The target is a TerB family tellurite resistance protein from Maribacter sp., or possibly one domain of it.

Target sequence: MENIKEKLHHNLGKLFYAVAMADKKIEVEEITVFKTEIRNRWGDPDVKQNELAVKGHHEIINVFTQLQAITAESDSCFNEFSEFYNEHKNLFSTDIKKRIWNTAQAIALSFAHKNKSELILLAKLKILLEK

The site lies near its C-terminus, where helices and a loop present hydrophobic side chains among several lysines. The binder was a 73-residue helical miniprotein that initially had no reliable placement on the target.

Starting binder: PPSLSERRLFRFISLLRRLDSLFDYFGGNPIATEFLFRSFINFLNSSESFSEEDIFEFLEELDEFFDFFRRRQ

The predicted pose of the binder on its target:
Amino acid sequence: MENIKEKLHHNLGKLFYAVAMADKKIEVEEITVFKTEIRNRWGDPDVKQNELAVKGHHEIINVFTQLQAITAESDSCFNEFSEFYNEHKNLFSTDIKKRIWNTAQAIALSFAHKNKSELILLAKLKILLEK
Amino acid sequence: PPSLSERRLFRFISLLRRLDSLFDYFGGNPIATEFLFRSFINFLNSSESFSEEDIFEFLEELDEFFDFFRRRQ
Repeated sequence: MENIKEKLHHNLGKLFYAVAMADKKIEVEEITVFKTEIRNRWGDPDVKQNELAVKGHHEIINVFTQLQAITAESDSCFNEFSEFYNEHKNLFSTDIKKRIWNTAQAIALSFAHKNKSELILLAKLKILLEK
Repeated sequence: PPSLSERRLFRFISLLRRLDSLFDYFGGNPIATEFLFRSFINFLNSSESFSEEDIFEFLEELDEFFDFFRRRQ
């Protein structure tokens, strides 16, 4: 059942985890905010009850949860996303890049403990997406 | 391949770590921390496209603001 769209959402999970974990901790309240932002921005509103399809937001959240469980390092996850982006630039339309940027920004702005590490990742992401 | 990618990225990270010092210096003041955070995000959003040089210049301006603010304290 894996396809390129699922690989995209898988690697988005790595990116958004990297933003959330930039300050080396994720509070329980922040996990709820994260899931809400992902559901709102990457959710599929047309899911039929009789047709259970893999939704993009489910894959993003699943990857985030797996990375949190092993306490994966933020920089490593960002680098993995960056490699995927550079290898698959054709997947990243202007609309998808804007959605990615807006999501990362929302995650960073929603967290109570704002810090320089999140700004560093946002700046690196901005530069990456402009390539 | 442009050499500006990796070397400028390392220079960019160095400037962002100086911004880290700003956050640490003002870390006991949540209003100042929030102001710096949102100012940088507003800068990143202020144009549809940035060069690495634009970001370096902005970070240098923030660093100079920090030095000016420190001298007045």

All structures and changes in binding came from computation, not from measurement.

## Variant 1: Phe50Leu

The predicted consequence of Phe50Leu was essentially unchanged binding. This binder loop residue lost its aromatic ring but stayed hydrophobic. Neither version docked convincingly, so the starting design remained the incumbent, the best so far.

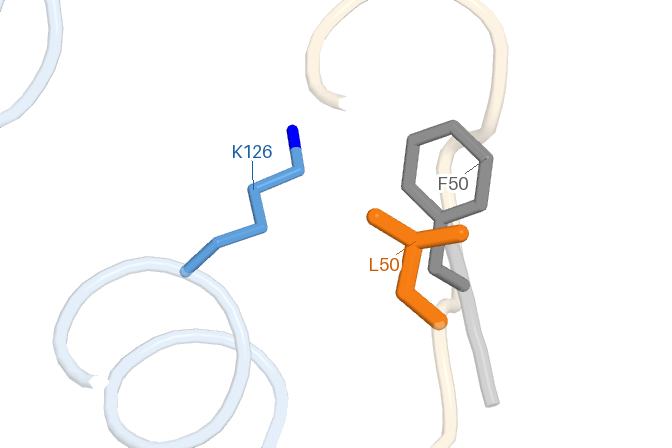
Phe50Leu near target Lys126, with the old side chain gray, the new one orange and target residues blue. These views use one predicted model apiece and draw its polar contacts as dashes; some don't hold up in repeat predictions, and the text doesn't count them.

## Variant 2: Arg38Ile, Leu44His, Phe50Leu

For Arg38Ile, Leu44His and Phe50Leu together, the model expected binding to fall. Helix 2 of the binder lost a positive charge and traded a leucine for a polar ring. Without a trustworthy pose, contacts could not explain the decline, and the set was dropped.

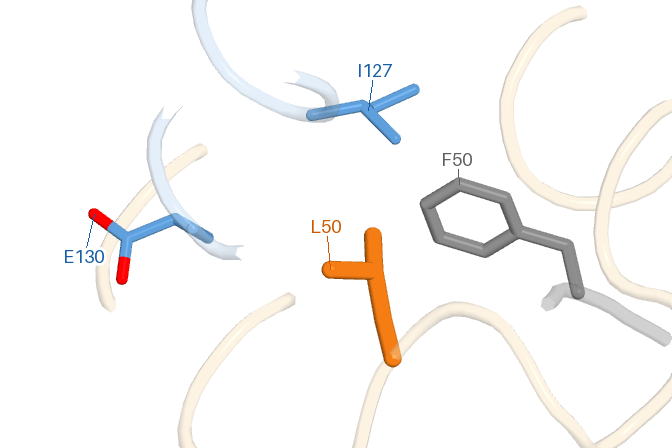
Phe50Leu near target Ile127 and Glu130, with the old binder laid onto the new pose.

## Variant 3: Ile41Leu

According to the prediction, Ile41Leu made the binder better at holding the target. A credible pose emerged, with Leu41 in helix 2 resting against the target's Gln105 and Leu109. Leucine branches farther from the backbone than isoleucine, which probably suited both the helix and this surface. The variant became the incumbent.

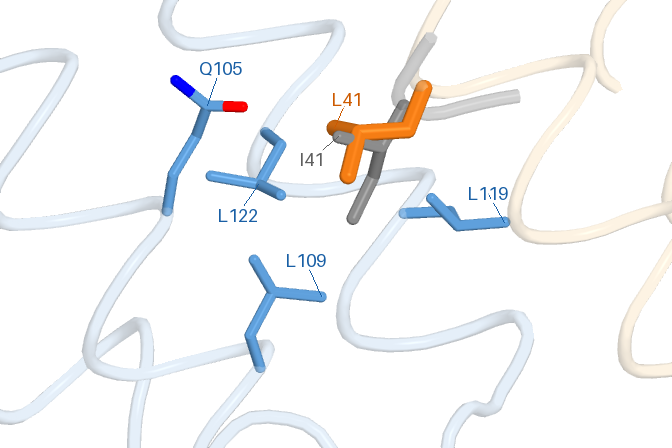
Ile41Leu with target Gln105, Leu109, Leu119 and Leu122.

## Variant 4: Phe37Tyr

Set against the incumbent, Phe37Tyr was predicted to be superior. In helix 2, phenylalanine had touched the target's Leu109, Lys114 and Leu119, whereas tyrosine kept only Lys114 and Leu119. The contacts therefore did not explain the gain, but the replacement was carried forward.

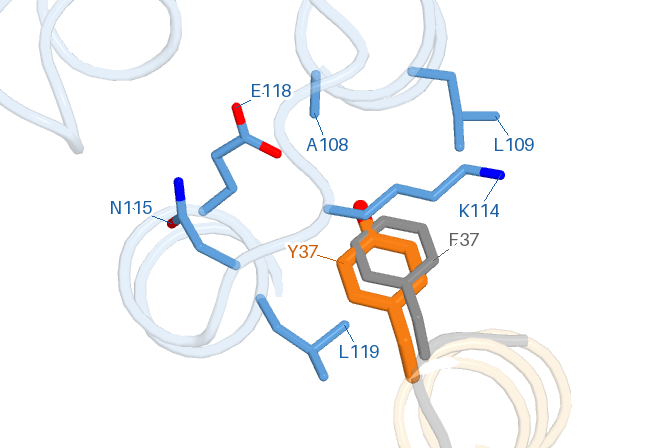
Phe37Tyr with target Leu109, Lys114, Asn115 and Leu119 among the residues drawn.

## Variant 5: Asp20Leu

The computed consequence of Asp20Leu was greatly weakened binding. Asp20, in binder helix 1, had lain against the target's Lys116 and formed a salt bridge with it. Leucine cannot pair with a charge, which probably explains why the pose became unreliable. Asp20 stayed.

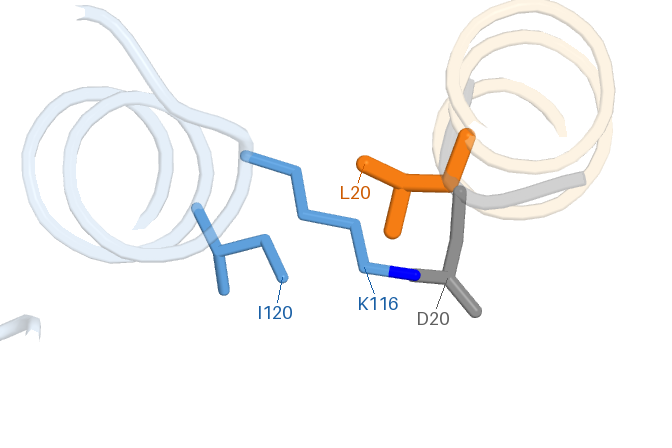
Asp20Leu with target Lys116 and Ile120.

## Variant 6: Glu48Asp, Ser49Gln, Phe50Leu

For Glu48Asp, Ser49Gln and Phe50Leu, the model expected binding to fall sharply. In the incumbent's loop, Glu48 formed a salt bridge with target Lys98, Ser49 met Glu130, and Phe50 lay against Lys126. The variant had no dependable pose and was discarded. Aspartate's shorter reach may have mattered, but no replacement was isolated here.

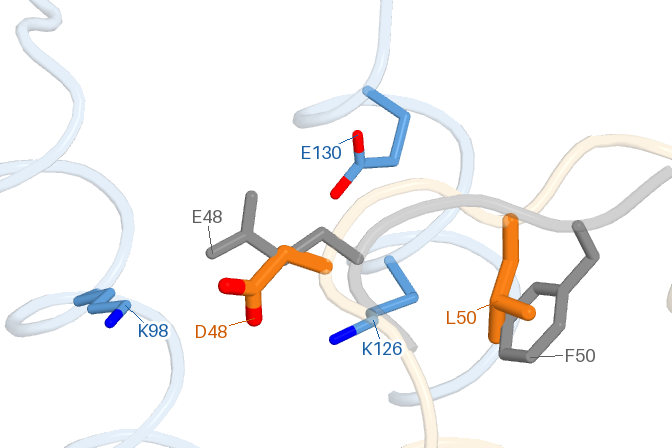
Glu48Asp and Phe50Leu with target Lys98, Lys126 and Glu130.

## Variant 7: Arg38Asp, Glu64Arg

According to the prediction, Arg38Asp with Glu64Arg improved the binder's hold. Arg38 in helix 2 had placed a positive charge beside the target's Lys114, and aspartate turned that into a salt bridge. Binder Tyr37 also reached Asn115, while Leu41 lost touch with Leu119.

Position 64, in helix 3, made no lasting contact either way, so the reversal at 38 was the likelier cause, though it was not tested alone. Both replacements were kept.

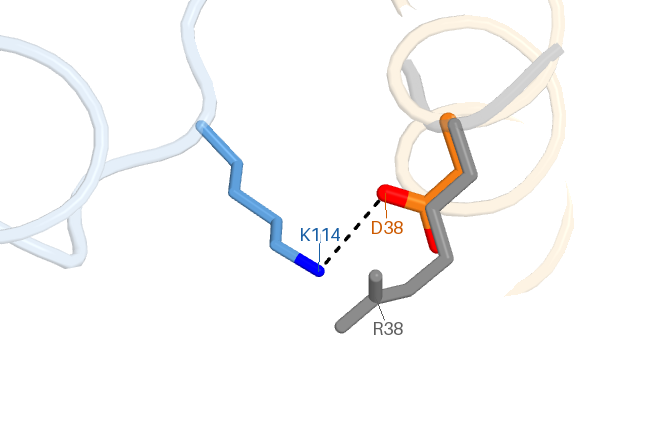
Arg38Asp with target Lys114.

## Variant 8: Phe12Gln, Arg17Glu, Ser49Gln

Compared with the incumbent, the Phe12Gln, Arg17Glu and Ser49Gln variant was predicted to be far inferior. Phe12 in helix 1 had covered the target's Ala123 and Ile127, which polar glutamine no longer did, and binder Arg8 lost its salt bridge to Glu130. Position 17 stayed clear of the target, and 49 still only grazed Glu130. Lost hydrophobic packing seemed the likeliest cause, and the set was dropped.

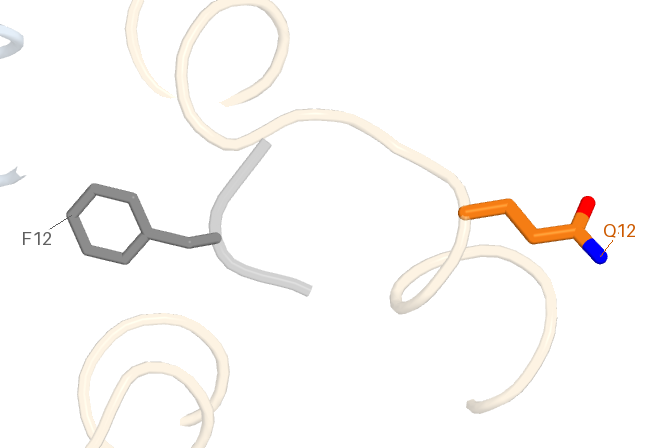
Phe12Gln, with the old binder laid onto the new pose and no target residue close enough to draw.

## Variant 9: Arg11Ala

The modelled consequence of Arg11Ala was preserved binding. Neither side chain at this helix 1 position engaged the target steadily, so the charge was apparently dispensable. The incumbent stood.

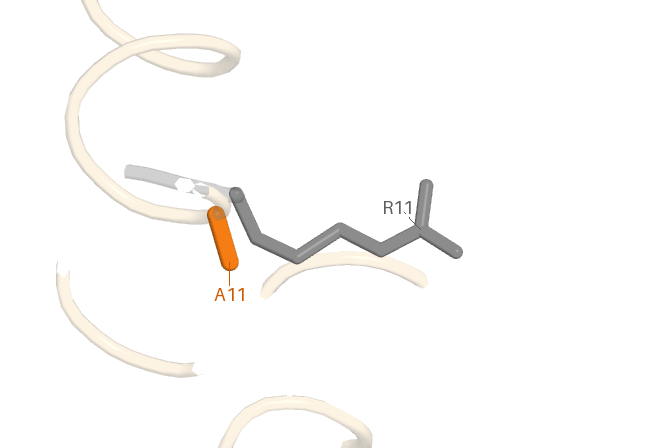
Arg11Ala, with no target residue close enough to draw.

## Variant 10: Leu16Met, Glu48Lys

For Leu16Met with Glu48Lys, the model expected a steep drop in binding. In helix 1, Leu16 had brushed the target's Ala123 and Lys124, while methionine settled against Ile120. Lys48 lost glutamate's salt bridge to Lys98, plausibly because like charges repel. The binder's Arg8 bridge to Glu130 and Ser47 backbone hydrogen bond to Lys126 also disappeared. Neither replacement was kept.

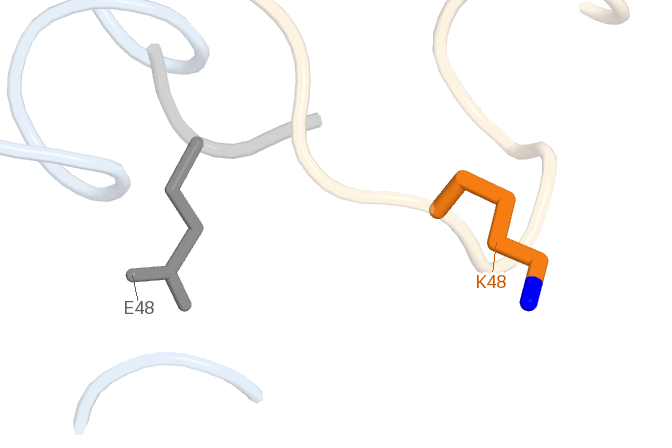
Glu48Lys, with the old binder laid onto the new pose and no target residue close enough to draw.

## Variant 11: Asp20Ala, Leu41Lys, Glu48Asn

According to the prediction, Asp20Ala, Leu41Lys and Glu48Asn made the binder much worse at holding the target. They removed the acids paired with target Lys116 and Lys98 and put a charge where leucine had met Gln105 and Leu109. Any of these could have cost the variant its stable pose, and it was set aside.

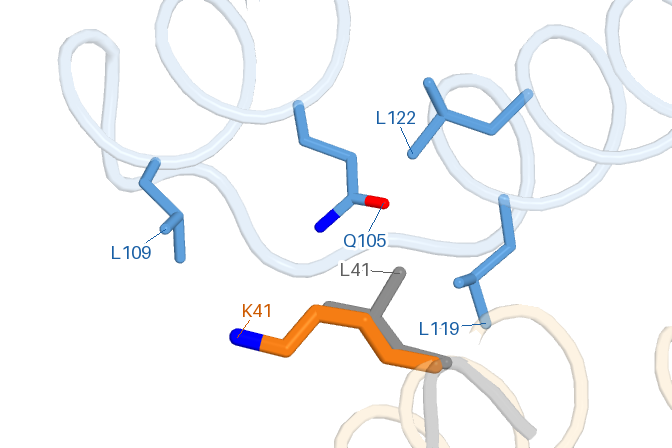
Leu41Lys with target Gln105, Leu109, Leu119 and Leu122.

## Variant 12: Asp24Tyr, Phe50Asn

Against the incumbent, Asp24Tyr with Phe50Asn was computed to bind far more weakly. Helix 1 lost Asp24's salt bridge to target Lys116, and Asn50 left Lys126 and merely skimmed Glu130. Binder Leu16 and Glu52 gained contacts with Ile120 and Ile127, but Arg8, Leu19 and Ser47 lost theirs with Glu130, Leu119 and Lys126. The interface seemed to have shifted, and the pair was dropped.

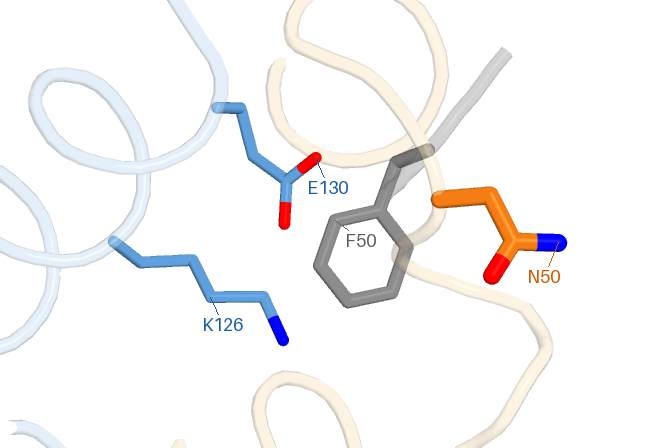
Phe50Asn with target Lys126 and Glu130.

## Variant 13: Tyr37Phe, Phe50Leu, Phe56Ala

The predicted consequence of Tyr37Phe, Phe50Leu and Phe56Ala was roughly unchanged binding. Phe37 retained tyrosine's contacts, suggesting that the ring mattered more here than the hydroxyl. Leu50 stayed against target Lys126 and added a backbone hydrogen bond to Glu130, while position 56 in helix 3 remained unengaged. Binder Phe23 gained Asn115, and Leu44 lost its packing against Lys126. The incumbent stood.

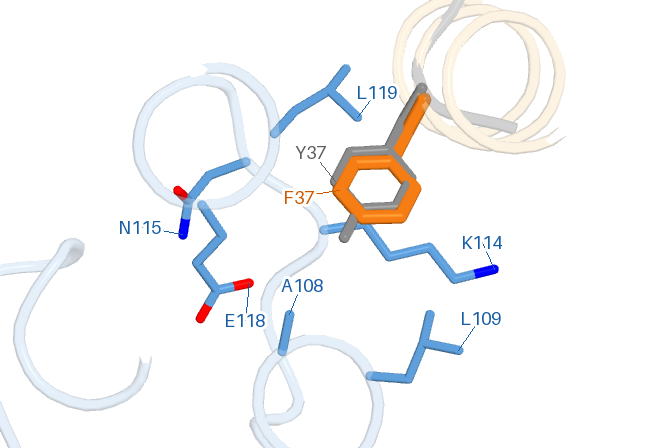
Tyr37Phe with target Leu109, Lys114, Asn115 and Leu119 among the residues drawn.

## Variant 14: Phe23Gln, Glu34Arg

For Phe23Gln with Glu34Arg, the model expected binding to fall heavily. Phe23 in helix 1 had leaned on target Lys116 and Leu119, and Glu34 in helix 2 had paired with Lys114. Losing the ring, reversing the charge, or both probably left the pose undefined. Neither replacement was retained.

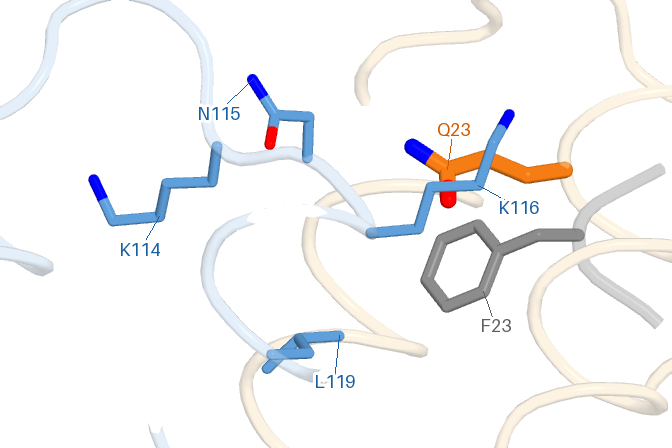
Phe23Gln with target Lys114, Asn115, Lys116 and Leu119.

## Variant 15: Phe50Tyr

According to the prediction, Phe50Tyr greatly loosened the binder's hold. Unlike phenylalanine, tyrosine only grazed target Lys126, along with Glu130. The neighbouring Ser47 hydrogen bond to Lys126 and Glu48 bridge to Lys98 vanished, although binder Leu9 reached Ile127. The added hydroxyl may have displaced the loop, and Phe50 stayed.

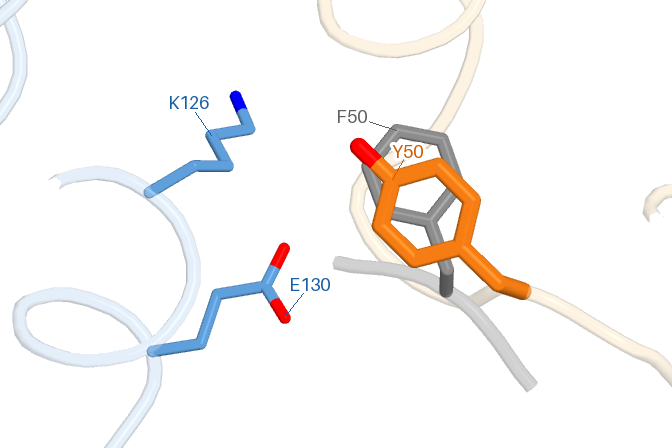
Phe50Tyr with target Lys126 and Glu130.

## Variant 16: Ser49Gln, Phe50Leu, Leu59Asn

Set against the incumbent, the Ser49Gln, Phe50Leu and Leu59Asn variant was predicted to be far superior, and it took over. The longer Gln49 lay against target Glu130, which serine had only brushed. Leu50 kept Lys126 and formed a backbone hydrogen bond to Glu130. Binder Leu16 and Leu41 also packed against Ala123 and Leu119, respectively, while position 59 in helix 3 stayed off the target.

No single replacement could take the credit. The same loop pair had fared badly in variant 6, which casts suspicion on Glu48Asp, although the rest of the binder also differed.

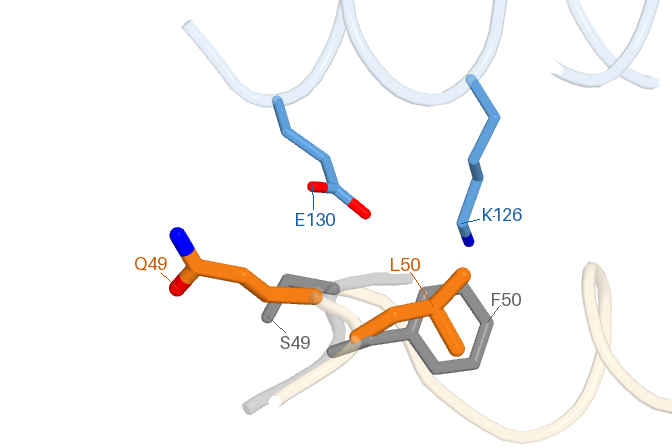
Phe50Leu and Ser49Gln with target Lys126 and Glu130.

## What the target wants

Variant 16 was best overall, with a confidently modelled interface and far better predicted binding than the start. It carried Phe37Tyr, Arg38Asp, Ile41Leu, Ser49Gln, Phe50Leu, Leu59Asn and Glu64Arg.

Final binder: PPSLSERRLFRFISLLRRLDSLFDYFGGNPIATEFLYDSFLNFLNSSEQLSEEDIFEFNEELDRFFDFFRRRQ

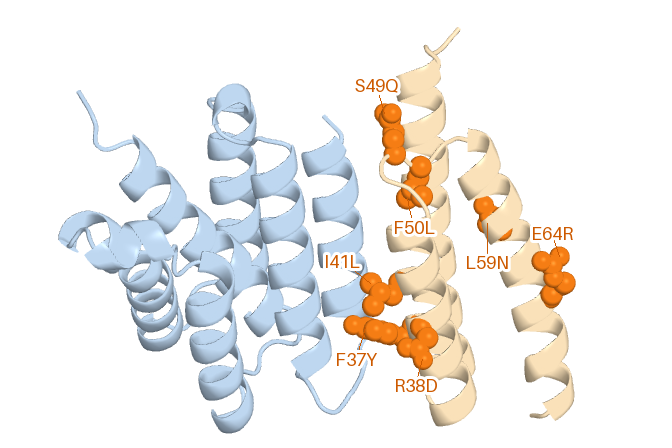
The final complex, with the target pale blue, the binder pale orange and side chains that differ from the start as orange spheres.

The predictions favored hydrophobic binder residues over the target's Leu109, Leu119, Ala123 and Ile127: aromatic rings at 12, 23 and 37, and leucine at 41. Leu16, Leu19, Phe40 and Leu44 completed this surface, with Asn45 hydrogen-bonding to target Trp101 and Gln105.

Around it, they favored complementary charges: binder Asp20 and Asp24 for Lys116, Glu34 and Asp38 for Lys114, and Arg8 for Glu130. In the loop, the best design paired Gln49 with Leu50 beside Lys126 and Glu130. Every variant that replaced Glu48 fared badly, though it was never changed alone and its bridge to Lys98 was absent from the final interface.

The predictions argued against removing these acids, facing target lysines with positive charges, putting polar residues into the hydrophobic surface, and placing tyrosine, or possibly asparagine, at binder position 50.